# Redesigning a minibinder against a Campylobacter protein

The target is an isochorismatase-like domain-containing protein from Campylobacter.

Target sequence: MKTAIMIDMQDSLLNVMYNSDKLIDETMLLLKGLEILDVNLITTEQYPKGLGKTSEKFSEFLKNPTFEKIEFSCLKNQKIKQECMKFDEFIIFGIEAHICVLQTIKDLLSLGKKVTLIDTCTSSRSKKDKKTAINHIRTLGVEISSVQSVLFEILGDSKHPKFKEISNLIK

Starting binder: RSKTYKVRALATLPDGEELDVSLYVRLNPDGTVTVSGSADDDDFAPDPQTLPLRPDNTFTLSDGTRIRIVEIDREVYDR

Predicted structure:
Amino acid sequence: MKTAIMIDMQDSLLNVMYNSDKLIDETMLLLKGLEILDVNLITTEQYPKGLGKTSEKFSEFLKNPTFEKIEFSCLKNQKIKQECMKFDEFIIFGIEAHICVLQTIKDLLSLGKKVTLIDTCTSSRSKKDKKTAINHIRTLGVEISSVQSVLFEILGDSKHPKFKEISNLIK
Amino acid sequence: RSKTYKVRALATLPDGEELDVSLYVRLNPDGTVTVSGSADDDDFAPDPQTLPLRPDNTFTLSDGTRIRIVEIDREVYDR
Repeated sequence: MKTAIMIDMQDSLLNVMYNSDKLIDETMLLLKGLEILDVNLITTEQYPKGLGKTSEKFSEFLKNPTFEKIEFSCLKNQKIKQECMKFDEFIIFGIEAHICVLQTIKDLLSLGKKVTLIDTCTSSRSKKDKKTAINHIRTLGVEISSVQSVLFEILGDSKHPKFKEISNLIK
Repeated sequence: RSKTYKVRALATLPDGEELDVSLYVRLNPDGTVTVSGSADDDDFAPDPQTLPLRPDNTFTLSDGTRIRIVEIDREVYDR
């Protein structure tokens, strides 16, 4: 069973991320592709009472209730962990790459889960922290992928019923 | 209100090197442009800055790099 996790894509955090316009643009592309392919989406918010909700830019993709957390790793939250235990493969994106994203990936790996990080859909406040996080995650044996690569991997071949829709989305 | 666009541009570095780049820009009502990111993280991602936009669709970054907007690819979102 495969799911994606969108981590903490709240406007107050997004507004201060390195290259945030690309982050948002690529995340919209990923979310559209995942919806076309019927991939499950888990969404999280860090302390939304203080930091606000997930950006309304993504609201049309939020089919499930968003999990609230104060923990940095999503897996340190018991409700989120219970949901994650239903799945074997994880597509991870969101912010911050070197904090919540990295710690969540480490915990998923410790549970024996397969993890793919979408590097164009993650960021940190600084370029250096993002770069350090991506390099760290690579050393953990995690697949580092792009939006186009992960969507075409799910398709498998051009005979997939959604191939044309995904091709038009990416074009 | 201002709109954010993904654009293709020609960047001329202070040493004269020219690069084709993709940028995220906001065209502000007061005639300035805010460059806020790059679609190509590996080669060129200027820090966010607001600069005068000249009538020929050029602006100069704080490091002296001259940017000429060649094509607007699409509108991305409002800020």

None of these binders has been made or tested; all structures and binding effects are predictions.

## D73E

The binder's Asp73, on strand 6, has no lasting contact with the target. Is the D73E variant a stronger binder than the starting sequence, or a weaker one?

Neither: predicted binding is about the same. Glu73 keeps the charge and also makes no lasting contact. The starting design remains the parent sequence, the best so far and the basis for the next variant.

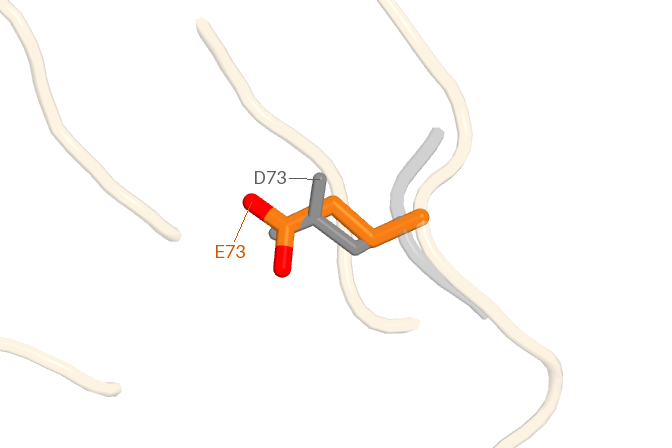
D73E, with no target residue close enough to draw; close-ups show old side chains in gray, new ones in orange and target residues in blue. These views use one predicted model apiece and draw its polar contacts as dashes; the text follows the consensus of the predictions, so the two can differ.

## A45D and D73E

This variant pairs D73E with a replacement of Ala45, a binder loop residue resting against the target's Tyr18. How well does it bind?

Far better than before, the prediction says. Asp45 still lies against Tyr18, now hydrogen-bonds to it, and forms a salt bridge with target Lys127. The binder's Asp42 also gains salt bridges to target Lys127 and Lys131. Since D73E alone was neutral, the gain probably comes from placing a carboxylate beside these lysines. Both replacements enter the parent sequence.

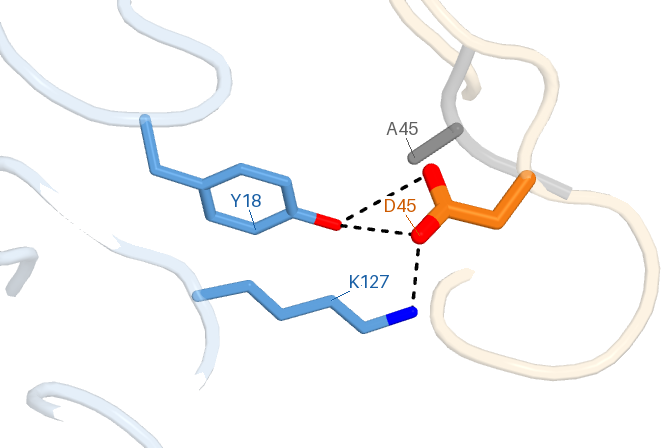
A45D with target Tyr18 and Lys127.

## Y24L and G37N

The binder's Tyr24, on strand 2, lies against target Asp21, Lys22 and Asp25 and hydrogen-bonds to Asp25. Its Gly37, on strand 3, grazes target Asn19. Do Y24L and G37N hurt binding?

Yes, predicted binding suffers badly, and no reliable complex emerges. Leucine lacks tyrosine's ring and hydroxyl, and asparagine may crowd the glycine site, but their effects cannot be separated. Both are dropped.

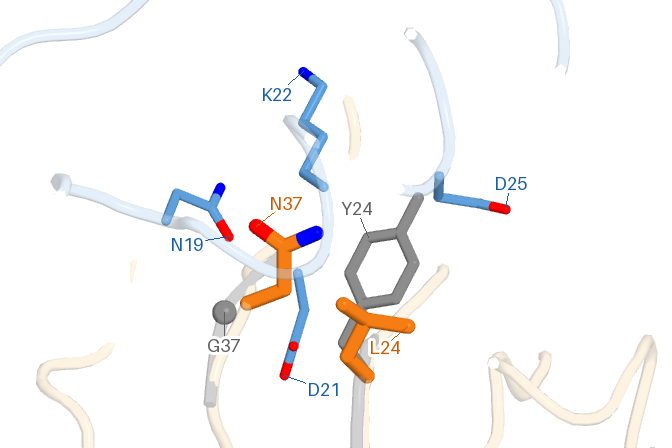
Y24L and G37N laid onto the parent's pose, with target Asn19, Asp21, Lys22 and Asp25.

## Y24W and V76N

Here the binder's Tyr24 becomes tryptophan, and its Val76, a loop residue touching target Asp25, becomes asparagine. Is this a stronger binder than the parent sequence, or a weaker one?

A much weaker one by prediction, with no trustworthy placement on the target. Tryptophan is aromatic but larger and without a hydroxyl, while asparagine makes a nonpolar contact polar. Either could be responsible, and neither is kept.

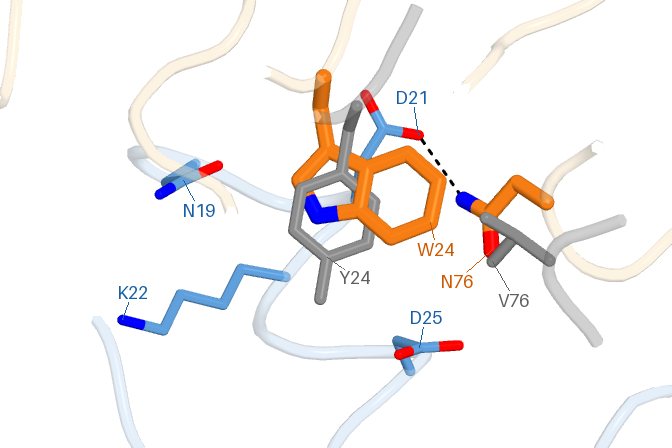
Y24W and V76N with target Asn19, Asp21, Lys22 and Asp25.

## Y24K

This time only the binder's Tyr24 changes, putting a positive charge where the ring meets target Asp21, Lys22 and Asp25. After Y24K, how well does the design bind?

Probably far less well, and its position on the target is uncertain. Lysine might seem a good match for two aspartates, but a flexible chain apparently cannot substitute for tyrosine's flat ring and hydrogen bond. Tyr24 stays.

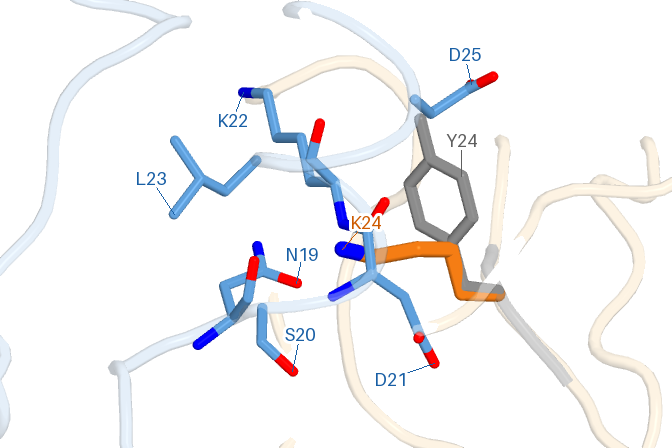
Y24K laid onto the parent's pose, with the target stretch from Asn19 to Leu23, plus Asp25.

## E75R

The binder's Glu75, on strand 6, makes no regular contact with the target. Does reversing its charge with E75R hurt binding?

No, it is predicted to help. Arg75 makes no regular contact either, and binder Asp42 loses its salt bridge to target Lys131, so the contacts do not explain the gain. Less negative charge near the target's acidic patch is one possibility. E75R joins the parent sequence.

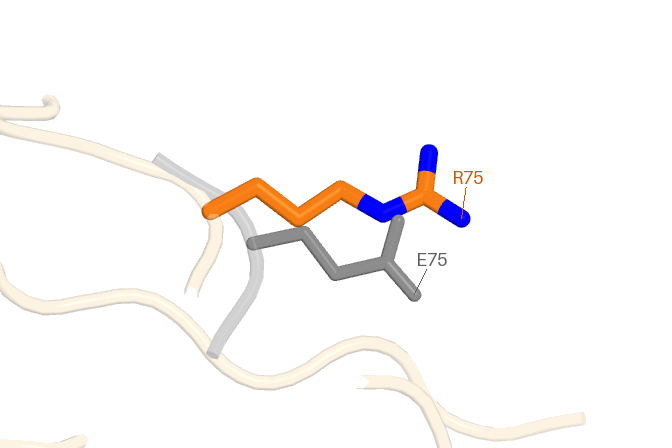
E75R, with no target residue near enough to show.

## G37S

G37S adds a small side chain at the binder's Gly37, which only brushes target Asn19. Does that make a stronger binder or a weaker one?

A weaker one, according to the prediction. Ser37 sits against Asn19 and hydrogen-bonds to the backbone of target Asp21, so added contacts need not mean improvement. Glycine may let the strand approach the target with less strain, and it is retained.

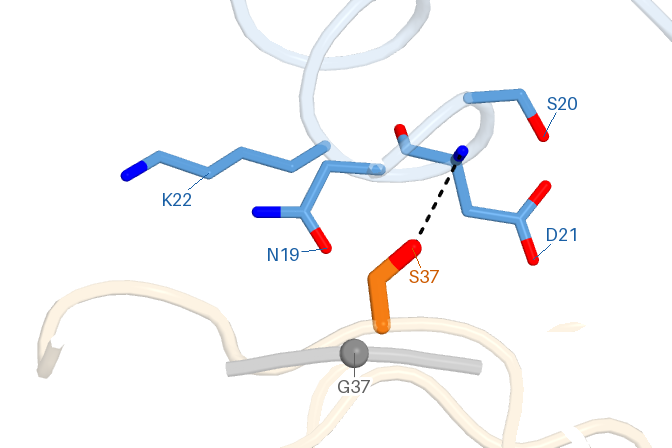
G37S with target Asn19, Ser20, Asp21 and Lys22.

## Y24S and D45L

This variant replaces the binder's Tyr24, which touches target Asp21, Lys22 and Asp25, and its Asp45, which bonds to target Tyr18 and Lys127. How well does it bind?

Probably much less well, as no dependable binding arrangement is found. Serine offers a hydroxyl without tyrosine's reach, and leucine cannot form a salt bridge. Both losses may contribute, and the parent sequence stands.

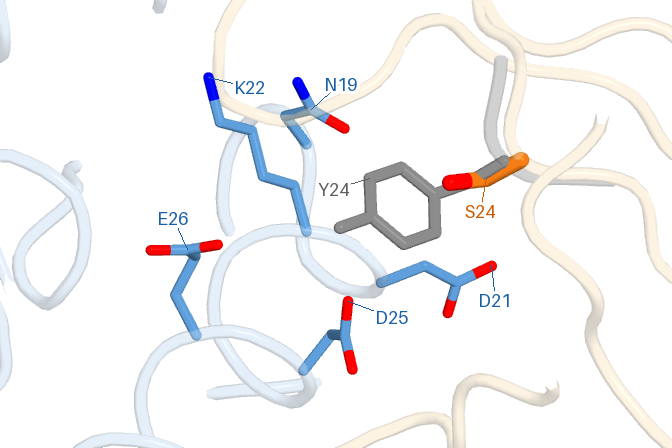
Y24S laid onto the parent's pose, with target Asn19, Asp21, Lys22, Asp25 and Glu26.

## D45N

The binder's Asp45 hydrogen-bonds to target Tyr18 and pairs with target Lys127. Asparagine has nearly the same shape but no charge. Does D45N hurt binding?

Yes, predicted binding falls sharply. Asn45 keeps the hydrogen bond to Tyr18 but loses the salt bridge. That points to the negative charge as the main value of Asp45, which stays.

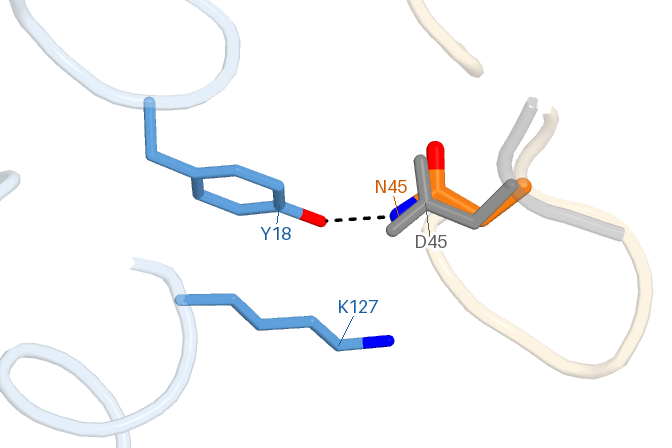
D45N with target Tyr18 and Lys127.

## A39M and D42F

In one binder loop, Ala39 makes a backbone hydrogen bond with target Lys22, and Asp42 now only skims target Lys127. With A39M and D42F, is the variant stronger or weaker than the parent sequence?

Much weaker, the prediction suggests. Met39 leans on target Lys22 and Glu26 but loses the hydrogen bond, and Phe42 finds no stable partner. Binder Tyr77 also stops nestling against target Asp21. Bulky nonpolar groups may suit this charged surface poorly, though neither replacement is isolated. Both are discarded.

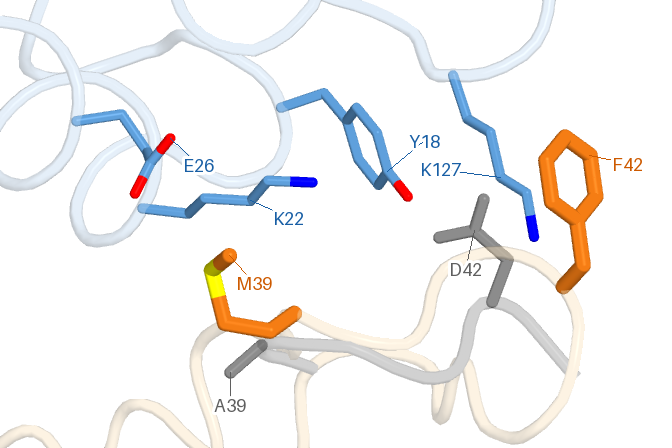
A39M and D42F with target Tyr18, Lys22, Glu26 and Lys127.

## E17R

The binder's Glu17, on strand 2, has no persistent contact with the target. After E17R, how well does the design bind?

Probably better than before. Arg17 does not engage the target either, but binder Asp41 gains a hydrogen bond to target Tyr18 and a backbone hydrogen bond with target Lys127. The effect appears indirect, and the contacts do not reveal how it arises. E17R is carried forward.

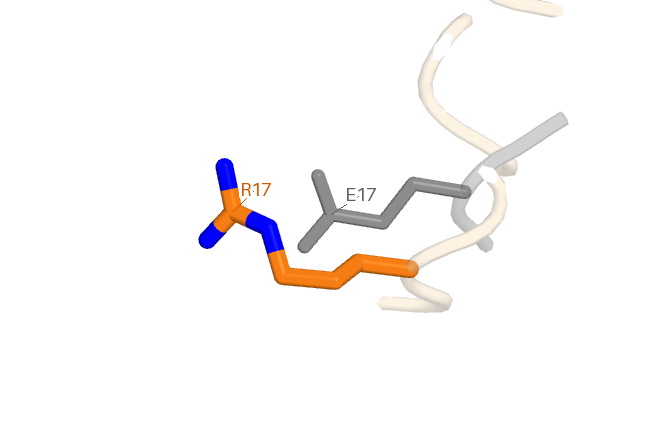
E17R, with no target residue within drawing range.

## S38P and D41E

The binder's Ser38, on strand 3, makes a backbone hydrogen bond with target Asn19. Its loop residue Asp41 hydrogen-bonds with target Tyr18 and Lys127 and forms a salt bridge with target Lys22. Do S38P and D41E hurt binding?

No, together they are predicted to help. Pro38 preserves the backbone bond. Glu41 keeps the links to Lys22 and Lys127, lies against Tyr18 and Lys22, hydrogen-bonds to Asn19 instead of Tyr18, and adds a salt bridge to target Lys130. Glutamate's extra reach and proline's stiffness could both contribute. The pair enters the parent sequence.

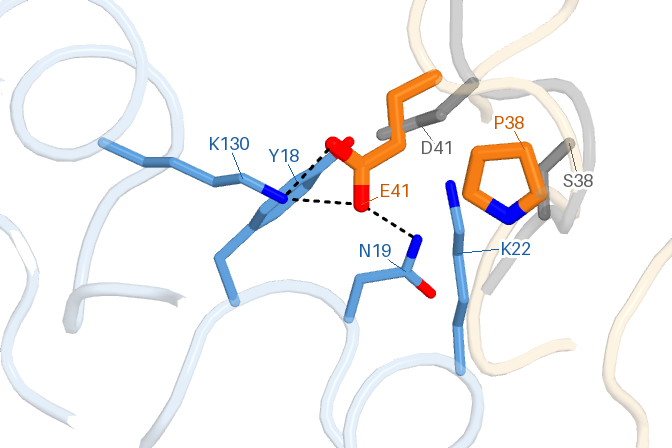
D41E and S38P with target Tyr18, Asn19, Lys22 and Lys130.

## S36Y

The binder's Ser36, on strand 3, hydrogen-bonds to target Asp21. Is the S36Y variant a stronger binder or a weaker one?

It is predicted to be far weaker, and cannot be placed on the target with confidence. Tyrosine also carries a hydroxyl, but at the end of a ring that is probably too large for this spot. Ser36 remains.

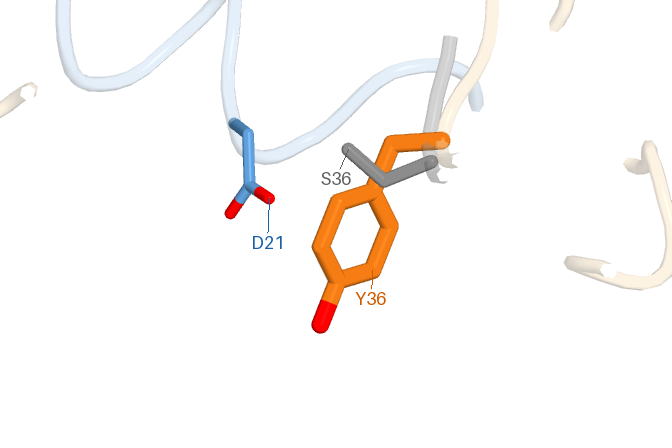
S36Y laid onto the parent's pose, with target Asp21.

## R26K and R74L

Two binder arginines form salt bridges with the target: Arg26, on strand 2, with Asp21, and Arg74, on strand 6, with Asp25. After R26K and R74L, how well does the design bind?

Probably far less well. Neither new residue holds a contact, and the binder shifts. Its Arg75 now engages Asp21 and Asp25, while its Glu41 loses the backbone bond with target Lys127. The new contacts apparently cannot make up for both original salt bridges, and the variant is set aside.

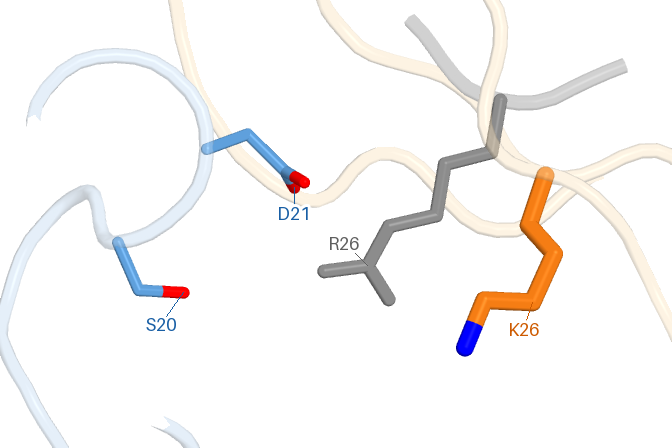
R26K with target Ser20 and Asp21.

## D45L

Now D45L comes alone, at the binder position that bonds to target Tyr18 and Lys127. Does it hurt binding?

Yes, the predicted loss is large. Leu45 merely grazes Lys127. Binder Glu41 also loses its backbone bond with that lysine, and binder Tyr77 leaves target Ile24. Alanine, asparagine and leucine all trail aspartate here, which supports a need for negative charge. The parent sequence is unchanged.

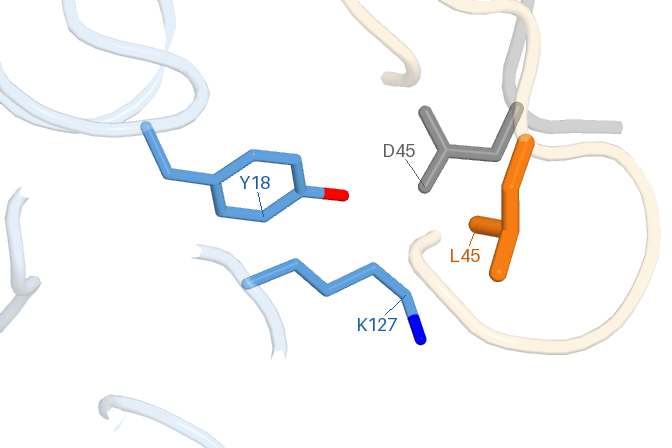
D45L with target Tyr18 and Lys127.

## R26K and D78S

The binder's Arg26 pairs with target Asp21, while its loop residue Asp78 has no regular partner on the target. Do R26K and D78S make a stronger binder or a weaker one?

A weaker one, by prediction. Lys26 again fails to hold the salt bridge, and Ser78 only brushes target Lys57. Arginine's longer reach and broader charged tip may matter, although R26K is never tried alone. Neither replacement is kept.

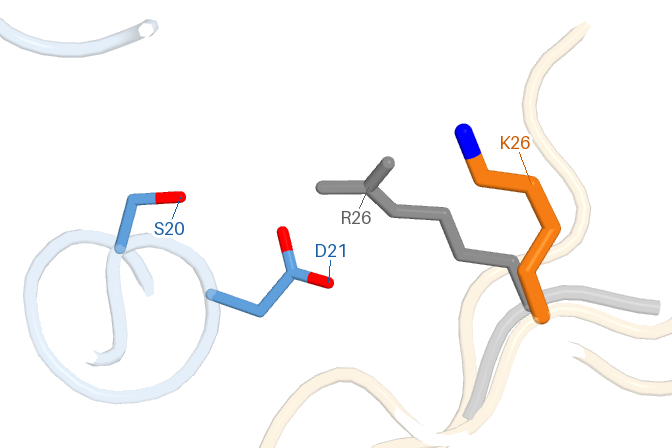
R26K with target Ser20 and Asp21.

## P38H

The binder's Pro38 makes a backbone hydrogen bond with target Asn19. After P38H, how well does the design bind?

Probably much less well. His38 keeps that bond and presses against Asn19, and binder Asp45 settles against target Lys127, but binder Thr4 loses touch with target Asp21. These changes do not readily explain so large a drop. Since serine and proline both work here, histidine may simply be too bulky. Pro38 stays.

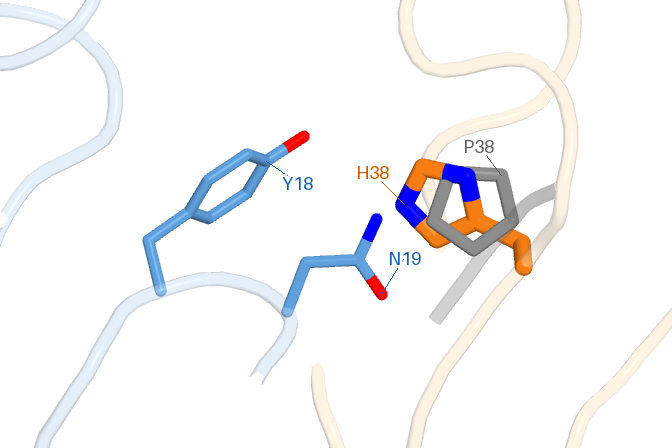
P38H with target Tyr18 and Asn19.

## E41Q and V76S

The binder's Glu41 touches target Tyr18, Asn19, Lys22, Lys127 and Lys130, and its Val76 rests against target Asp25. Do E41Q and V76S hurt binding?

Yes, predicted binding suffers greatly. Gln41 holds none of those contacts, while Ser76 still meets Asp25 and binder Ser36 moves snugly against target Asp21. The lost charge is the likelier cause, but V76S may contribute. Both are dropped.

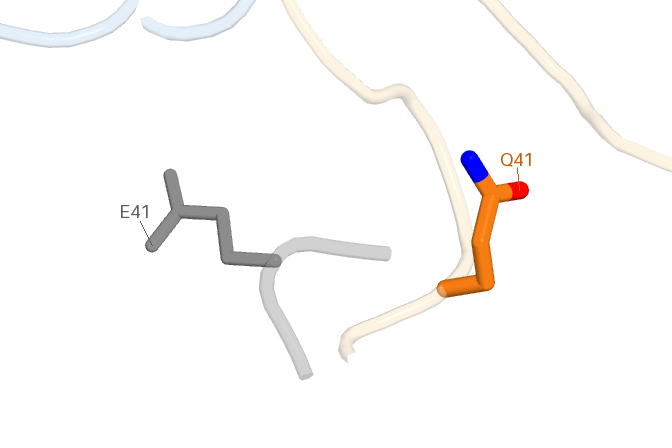
E41Q with the parent binder laid onto the variant's pose, and no target residue close enough to draw.

## What this target wants from a binder

The best design is the variant that introduced S38P and D41E, and it also carries E17R, A45D, D73E and E75R. It is predicted to bind far better than the starting sequence, with a confidently modelled interface.

Final binder: RSKTYKVRALATLPDGRELDVSLYVRLNPDGTVTVSGPADEDDFDPDPQTLPLRPDNTFTLSDGTRIRIVEIERRVYDR

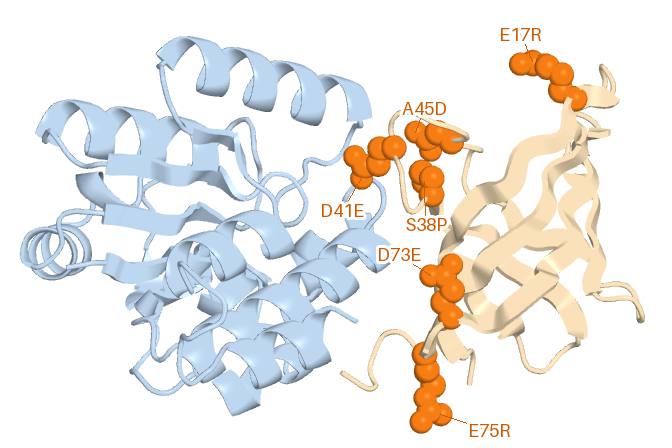
The final complex, with the target in pale blue, the binder in pale orange and side chains that differ from the start as orange spheres.

The predictions favor acidic loop residues facing the target's lysines. Binder Asp45 pairs with Lys127 and hydrogen-bonds to Tyr18, while binder Glu41 pairs with Lys22 and Lys130. The evidence for charge is clearest at position 45.

At the target's helical Asp21 and Asp25, they favor keeping the binder's Tyr24, the small hydroxyl of Ser36, and the salt bridges from Arg26 and Arg74. Binder Thr4 and Val76 flank this patch, and Tyr77 rests against target Ile24 and Lys57.

Near target Asn19 and Lys22, the predictions favor compact binder residues: Gly37, plus Pro38 and Ala39 with their backbone hydrogen bonds. Arginines at binder positions 17 and 75 also help, without steady contacts of their own.

The changes to avoid, by these predictions, are replacing the binder's Tyr24, neutralizing its interface charges, and adding bulk at positions 36 to 39, even when a larger side chain makes new contacts.